# Nanobody variants against an IS110 family transposase from Bacillaceae

Target sequence: MDFTQNERLKQINEQTLIIGIDIAKHKHVARAIDDRGIDLSKRLIFPNSKEGFKLLLEWAKDLSVQTSRPNLLIGMEPTGHYWMNLAYFLKTHGESPVVVNPMKVK

Starting nanobody, numbered sequentially along the chain: EVQLVESGGGLVQPGRSLTLSCAASGFTFSDYMMGWYRQAPGKQRELVAAILVDLTNYADSVKGRFTISRDNAKNSIYLQMNSLRPEDTALYYCAANDWDDEDWDYWGQGTQVTVSS

This is the structural model for those sequences.
Amino acid sequence: MDFTQNERLKQINEQTLIIGIDIAKHKHVARAIDDRGIDLSKRLIFPNSKEGFKLLLEWAKDLSVQTSRPNLLIGMEPTGHYWMNLAYFLKTHGESPVVVNPMKVK
Amino acid sequence: EVQLVESGGGLVQPGRSLTLSCAASGFTFSDYMMGWYRQAPGKQRELVAAILVDLTNYADSVKGRFTISRDNAKNSIYLQMNSLRPEDTALYYCAANDWDDEDWDYWGQGTQVTVSS
């Protein structure tokens, strides 16, 4: 049984590495924060391409180890279609991103 | 050789419906992001809808009226266009992204949709 976006957000704790991604056409920006919203790292700027997605995943895994936060929660806004390749890449690499739908958040 | 062939365009009255089809060949269809674009005279080409596996996206101007769908067995995507308006008049293109980056690698030649009284 898959968790809904709301249920996944309720599981956030001090072992969670939260990655928020600002979606754009050419490049995305990832921000890593803890359960209190405190930045855990400098932001990562990565291209909207398979190579950029690999950089994101490596960066996230490194932070997971460095901060002892094994539970990744990756979130993104579904801006246009530019998020879709990243979301699919993450799903096929063992991650389940949370997509913030503006209609659902209301 | 990759080919995308659109069909189903035509002249229709406002408020009516059309279904566009795009038949794809020459590549492994199932993992590609597919999309419908449209271009009215004198305007920039704009994305109407996109589909990747079960993920979809729609332009705000068509949400609730248009539905993109995909049939992997027929290597085809479709655009069901309901409640058509004169501003939907455009040349409609099928496009494919090969999952490498944000660029649309393949384009059809387009099918004309004209909505007028």
């Amino acid at each position: 049984m898959d968790f809904t976006q709301n249920e996944r957000l309720k599981q956030i704790n001090e072992q969670t590495l939260i990655i928020g991604i600002d979606i754009a056409k050419h490049k995305h920006v990832a921000r890593a924060i803890d359960d209190r919203g405190i930045d855990l790292s400098k932001r990562l700027i990565f291209p909207n391409s398979k190579e950029g997605f690999k950089l994101l995943l490596e960066w996230a895994k490194d932070l997971s180890v460095q901060t002892s936060r094994p539970n990744l929660l990756i979130g993104m806004e579904p801006t246009g279609h530019y998020w879709m390749n990243l979301a699919y890449f993450l799903k096929t690499h063992g991650e389940s991103p949370v997509v913030v739908n503006p209609m659902k958040v209301k | 050789e990759v080919q995308l062939v659109e069909s189903g365009g035509g002249l229709v009255q406002p408020g009516r419906s059309l279904t566009l089809s795009c038949a794809a060949s020459g590549f492994t269809f199932s993992d590609y992001m597919m999309g419908w674009y449209r271009q009215a005279p004198g305007k920039q080409r704009e994305l109407v809808a996109a589909i990747l596996v079960d993920l979809t996206n729609y332009a705000d101007s068509v949400k609730g009226r248009f539905t993109i769908s995909r049939d992997n067995a027929k290597n085809s995507i479709y655009l069901q266009m309901n409640s058509l308006r004169p501003e939907d008049t455009a040349l409609y293109y099928c496009a494919a992204n090969d999952w490498d980056d944000e660029d649309w690698d393949y384009w059809g030649q387009g099918t004309q949709v004209t909505v007028s009284s």

Every structure and every gain, loss or tie below was computed rather than measured.

## The CDR loops and the target's helical surface

With Leu55→Ile in CDR2, the binder was predicted to match the starting design. Leucine lay against target Trp83 and Met84, and isoleucine also reached Ala87 and Tyr88. Other contacts shifted too, including the loss of binder Asp31's hydrogen bond to target Tyr88, which may have offset the wider coverage. The starting design remained the current lead.

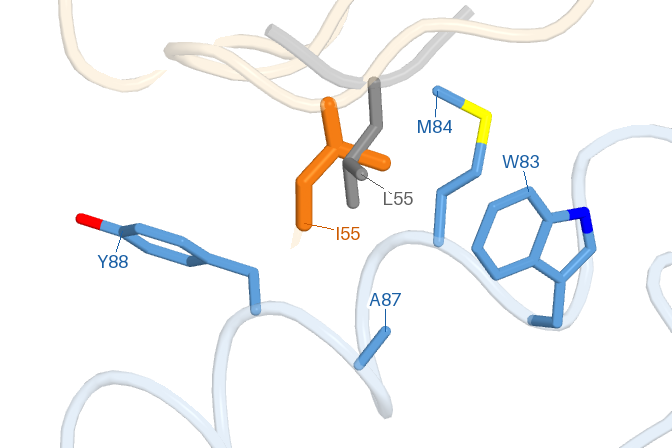
Leu55→Ile beside target Trp83, Met84, Ala87 and Tyr88, with the old side chain gray, the new one orange and target residues blue. Throughout, dashed lines are the polar contacts of just the one model drawn; the discussion ignores those that don't recur across predictions.

The CDR3 variant Asp98→Asn showed essentially no change in computed affinity. Neither side chain made lasting contact with the target, so removing the charge probably mattered little. The swap was not kept.

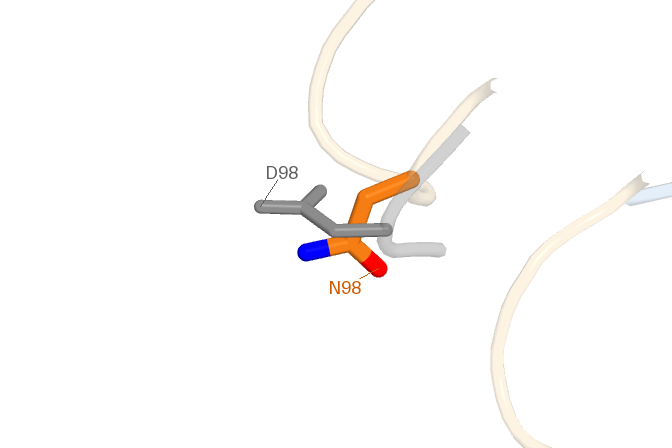
Asp98→Asn, with no target residue near enough to be drawn.

The binder with Met33→Val in CDR1 underperformed the current lead in the predictions. Like methionine, valine touched target His81 and Met84, but its neighbours rearranged: binder Leu47 left His81, and binder Leu55 left target Trp83. A short, branched side chain may have filled the space less well than flexible methionine.

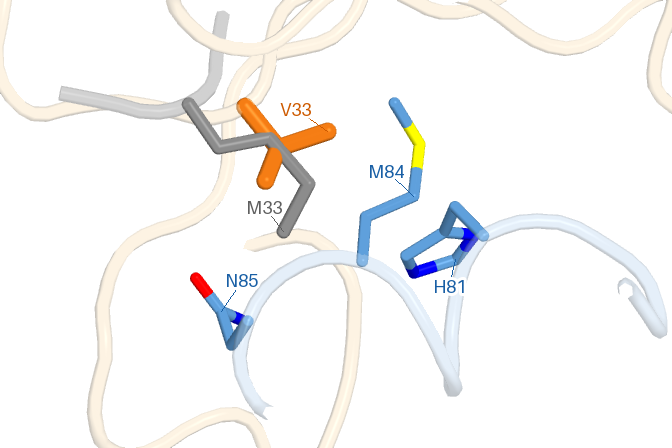
Met33→Val with target His81, Met84 and Asn85.

Predicted binding with Asn57→Leu in CDR2 and Asp100→Ile and Glu102→Asp in CDR3 worsened. Binder Leu57 could not reproduce asparagine's hydrogen bond to the backbone of target Gly80. Binder positions 100 and 102 also lost their backbone hydrogen bonds to target Lys50 and Asn48, respectively. A new salt bridge from binder Asp103 to target Lys25 apparently did not compensate, though no single swap could be blamed.

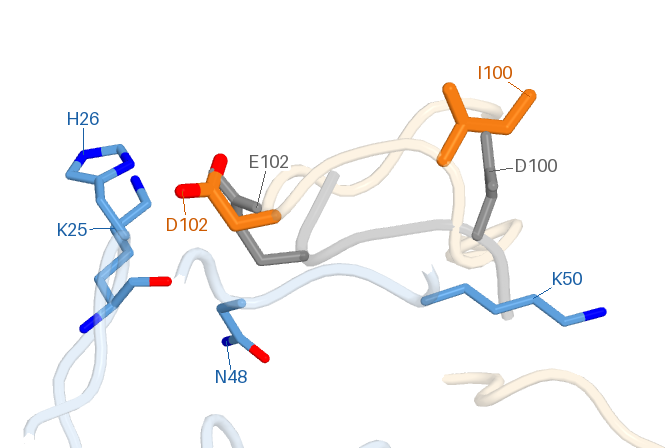
Glu102→Asp and Asp100→Ile with target Lys25, His26, Asn48 and Lys50.

The Met33→Tyr mutant was computed to be affinity-reducing. Tyrosine made hydrogen bonds to target His81 and Asn85 but gave up methionine's contact with target Met84, which binder Ala50 also lost. Nonpolar packing on Met84 seemed to be worth more than the added polar bonds.

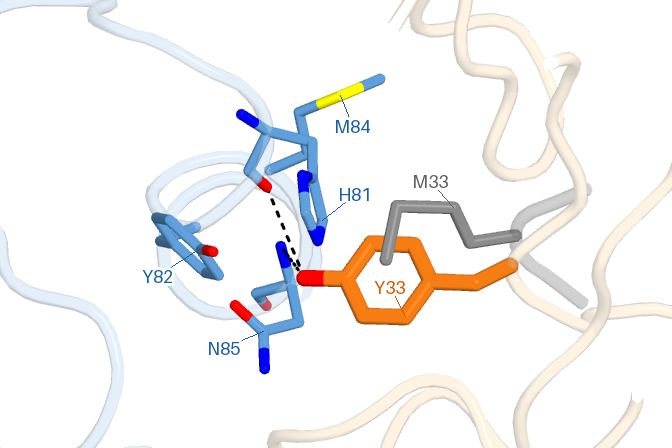
Met33→Tyr with target His81, Tyr82, Met84 and Asn85.

A design pairing Met33→Asn with Glu102→Trp was expected to come out behind the current lead. It could not be placed reliably on the target, so contacts could not explain the loss or assign it to either swap.

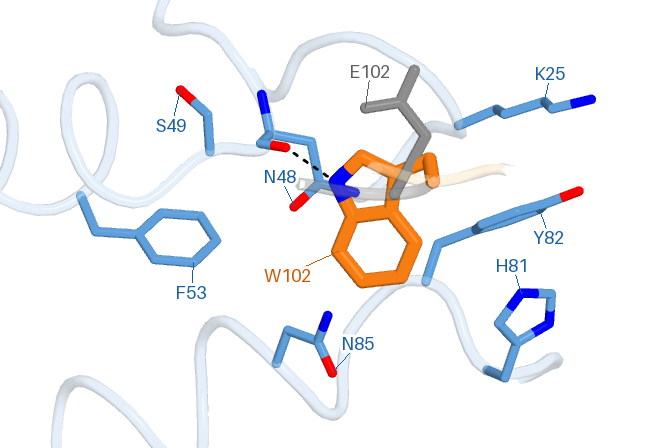
Glu102→Trp amid target residues including Lys25, Asn48, Tyr82 and Asn85.

## CDR3 and the CDR2 tip

With Glu102→Asn in place, the binder was predicted to outbind the current lead. Glutamate had rested against target Lys25, His26 and Asn48, with hydrogen bonds to His26 and the Asn48 backbone. Asparagine stayed against Asn48 and bonded to target Asn85 instead. A neutral amide costs less to pull out of water than a carboxylate, which may have helped. This design became the current lead.

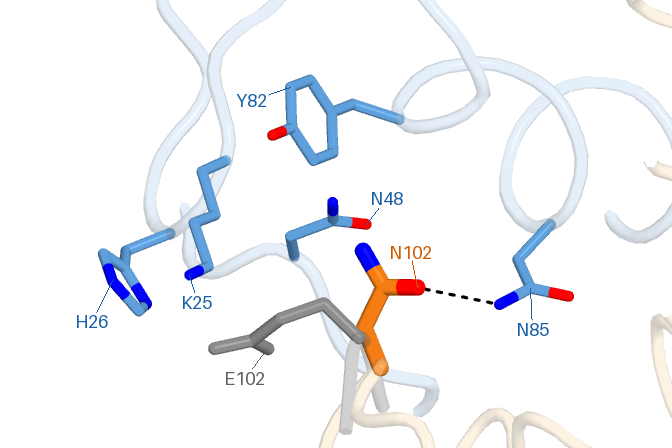
Glu102→Asn with target Lys25, His26, Asn48, Tyr82 and Asn85.

The variant combining Leu55→Ile with the CDR3 swaps Asn97→Gln and Asp101→Ser showed a gain in computed affinity. Binder Ile55 extended leucine's coverage of target Trp83 and Met84 to Ala87, Tyr88 and Lys91. Binder position 97 lost its hydrogen bond to target Asn85, as did Asn102, while position 101 only grazed the target before and after. New hydrogen bonds joined binder Asn57 to the backbone of target Pro78, and the backbone of binder Trp99 to target Asn85. Leu55→Ile alone had been neutral in the starting design, so the gain could be credited only to the combination. All three swaps were carried forward.

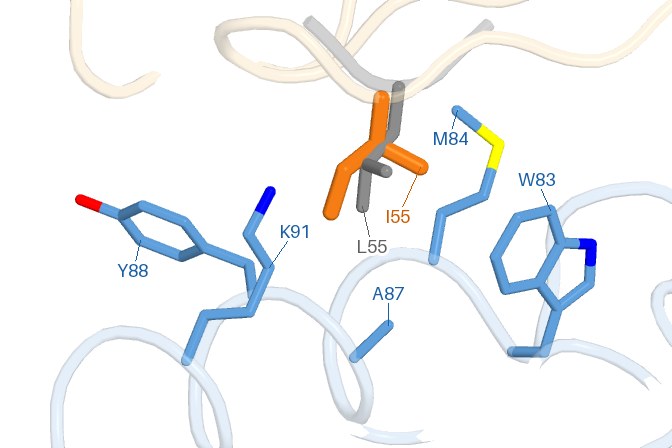
Leu55→Ile with target Trp83, Met84, Ala87, Tyr88 and Lys91.

The binder with Asn102→Thr matched the current lead in modelled affinity. In that lead, asparagine touched target Lys25 and hydrogen-bonded to target Asn48. Threonine touched both without the bond, suggesting that the bond was dispensable. Asparagine stayed in place.

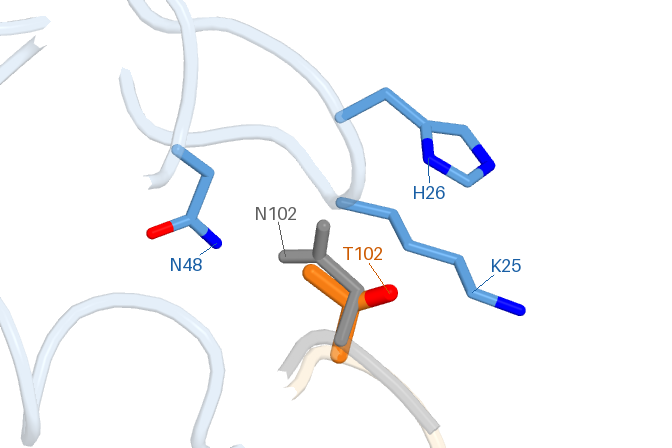
Asn102→Thr with target Lys25, His26 and Asn48.

Predicted binding with Trp104→His in CDR3 worsened sharply. Tryptophan had leaned on target His81, whereas the smaller, more polar histidine found no stable partner. The hydrogen bonds from binder Asn57 to target Pro78 and from binder Asn102 to target Asn48 also disappeared. The broad indole ring may have both covered His81 and helped seat the binder.

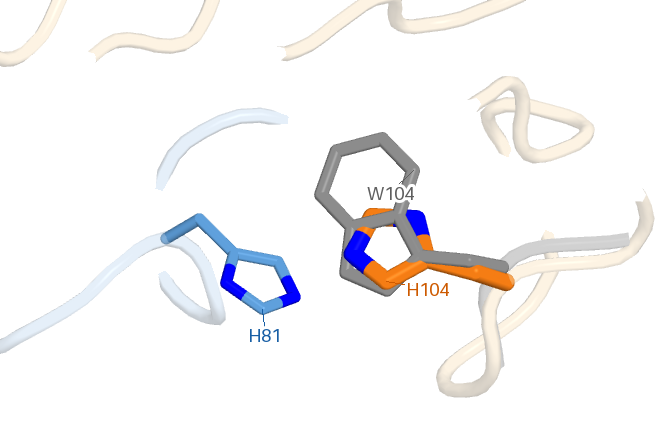
Trp104→His with target His81.

The double mutant with Val53→Ala in CDR2 and Asn102→Val in CDR3 was computed to be affinity-enhancing. Alanine preserved position 53's contact with target Tyr88. Binder Val102 lay against target Lys25 and Asn48 without asparagine's hydrogen bond, much as threonine had. These small differences did not explain the gain, and neither swap was tried alone. Both entered the current lead.

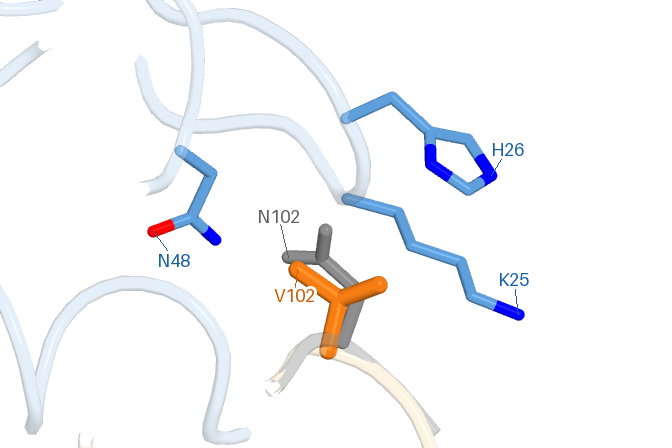
Asn102→Val with target Lys25, His26 and Asn48.

## CDR2 along target Gly80 to Lys91

A design with Asp31→Thr in CDR1 and Leu52→Phe and Asn57→Ile in CDR2 was expected to fall far behind the current lead. Binder position 31, which had only brushed target Tyr88, no longer held any contact. Phenylalanine kept leucine's contacts with target Met84 and Tyr88 but not Asn85. Isoleucine spread across target His81, Trp83 and Met84 while giving up the hydrogen bond to the Gly80 backbone. The bulkier CDR2 side chains may have fitted poorly, but the three effects could not be separated.

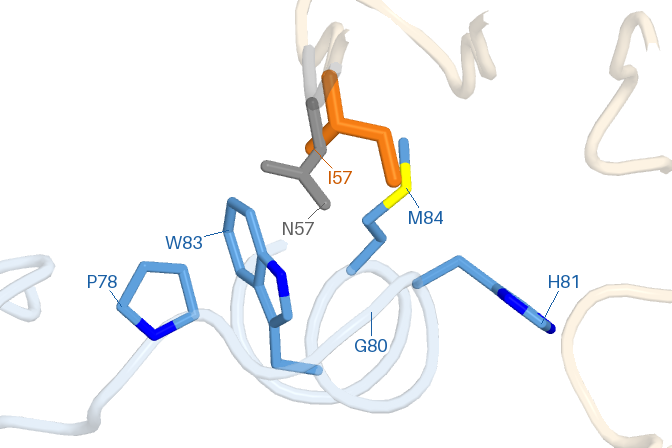
Asn57→Ile with target Pro78, Gly80, His81, Trp83 and Met84.

With Met33→Leu and Leu52→Lys in place, the binder was predicted to underperform the current lead. Binder Leu33 retained methionine's contacts with target His81 and Met84. Lysine stayed on target Tyr88 and hydrogen-bonded to Asn85, but both it and binder Ile55 lost contact with target Met84. A charge probably suited this nonpolar patch poorly, although the swap at 33 may have contributed.

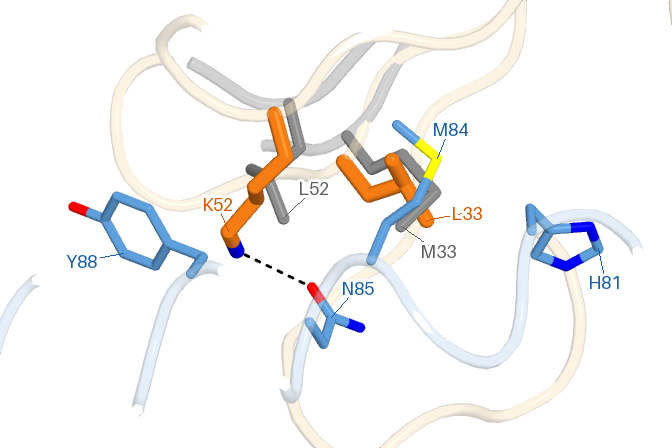
Leu52→Lys and Met33→Leu with target His81, Met84, Asn85 and Tyr88.

The variant Leu52→Gln showed a loss in computed affinity. Like lysine, glutamine kept target Tyr88, bonded to Asn85 and let go of Met84. This time the swap stood alone, strengthening the inference that a polar bond to Asn85 was a poor exchange for leucine's hydrophobic fit.

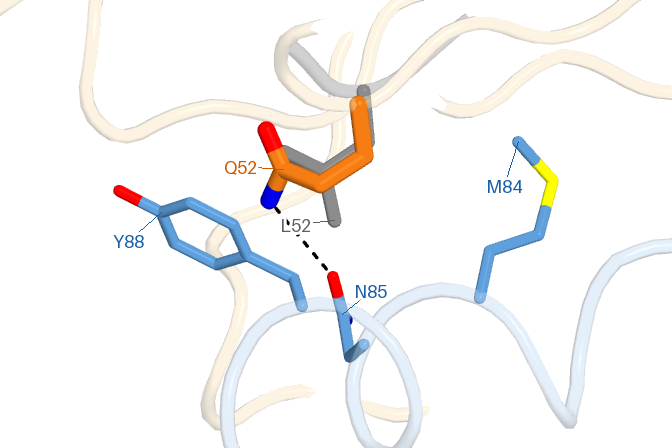
Leu52→Gln with target Met84, Asn85 and Tyr88.

The binder with Asn57→Gly was about level with the current lead in modelled affinity. Asparagine had bonded to the backbone of target Gly80 and rested on Trp83, while glycine merely skimmed target Trp83 and Met84. That bond therefore seemed inessential, and its loss alone was unlikely to explain the earlier designs with leucine or isoleucine here. The lead kept asparagine.

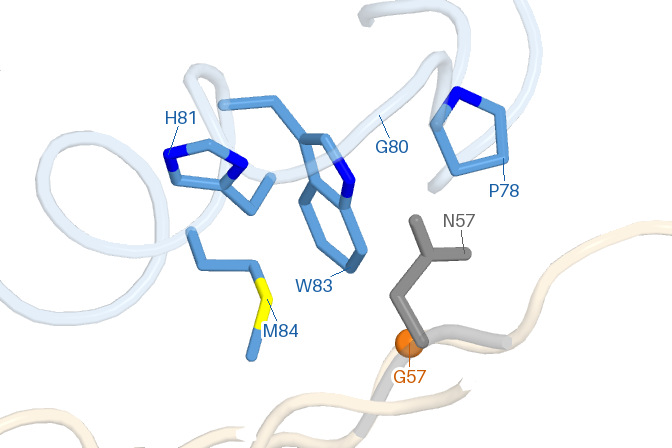
Asn57→Gly with target Pro78, Gly80, His81, Trp83 and Met84.

Predicted binding with Asp54→Pro, Ile55→Met and Asn57→Ser, all in CDR2, worsened. Proline still touched target Lys91 but could not form aspartate's salt bridge. Methionine covered isoleucine's patch except for Lys91, and serine kept the bond to target Gly80 while losing Trp83. The looser hold on Lys91 was a plausible cause, though it was not isolated.

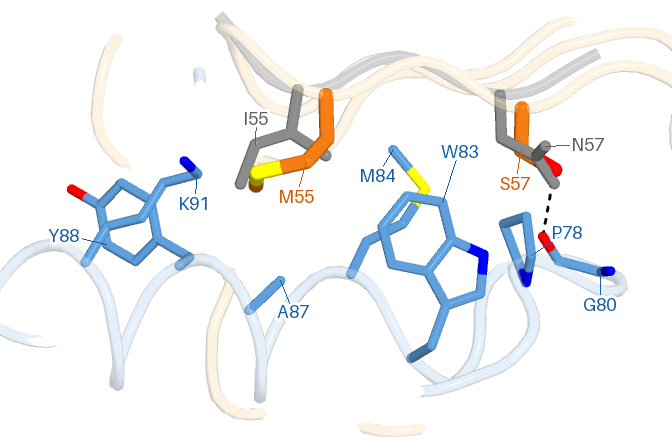
Ile55→Met and Asn57→Ser with target residues including Gly80, Trp83, Met84, Tyr88 and Lys91.

The CDR2 mutant Ile51→Pro was computed to be strongly affinity-reducing. Isoleucine had made only glancing contact with target Met84, and the variant had no dependable bound arrangement to inspect. Proline removes a backbone hydrogen-bond donor and restricts the chain, so it may have distorted the base of CDR2. The current lead was unchanged.

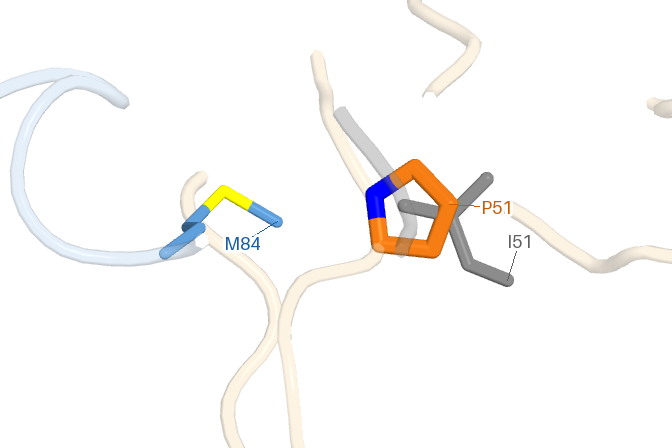
Ile51→Pro laid onto the earlier design's pose, with target Met84.

## The interface as a whole

The best design carried Val53→Ala, Leu55→Ile, Asn97→Gln, Asp101→Ser and Glu102→Val. It was predicted to bind far better than the start, with a confidently modelled interface.

Its sequence: EVQLVESGGGLVQPGRSLTLSCAASGFTFSDYMMGWYRQAPGKQRELVAAILADITNYADSVKGRFTISRDNAKNSIYLQMNSLRPEDTALYYCAAQDWDSVDWDYWGQGTQVTVSS

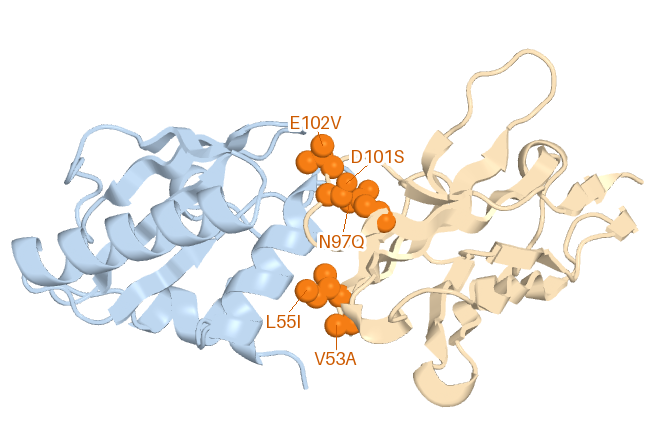
The whole final complex, with the target pale blue, the binder pale orange and side chains that differ from the start as orange spheres.

The predictions favored close-fitting nonpolar cover for the target helix around Met84 and Tyr88. Binder Met33, Ala50, Leu52, Ala53 and Ile55 supplied it, with acidic Asp54 pairing with target Lys91 at the edge. They also favored a large aromatic side chain at binder position 104, against target His81. Binder Trp99, never varied, spanned target Lys50, Phe53, Tyr88 and Phe89.

Near target Lys25 and Asn48, the predictions favored a compact, uncharged residue at binder position 102, while binder Asp100 and Asp103 engaged target Lys50 and Lys25, respectively. Binder position 57 accepted asparagine or glycine, and position 98 aspartate or asparagine.

The computed results argued against replacing binder Met33, shrinking Trp104 to histidine, putting proline at position 51, or trading packing on target Met84 for hydrogen bonds to Asn85. Larger nonpolar residues at binder position 57 and loss of the Asp54 salt bridge also looked unfavorable, though both were seen only alongside other swaps.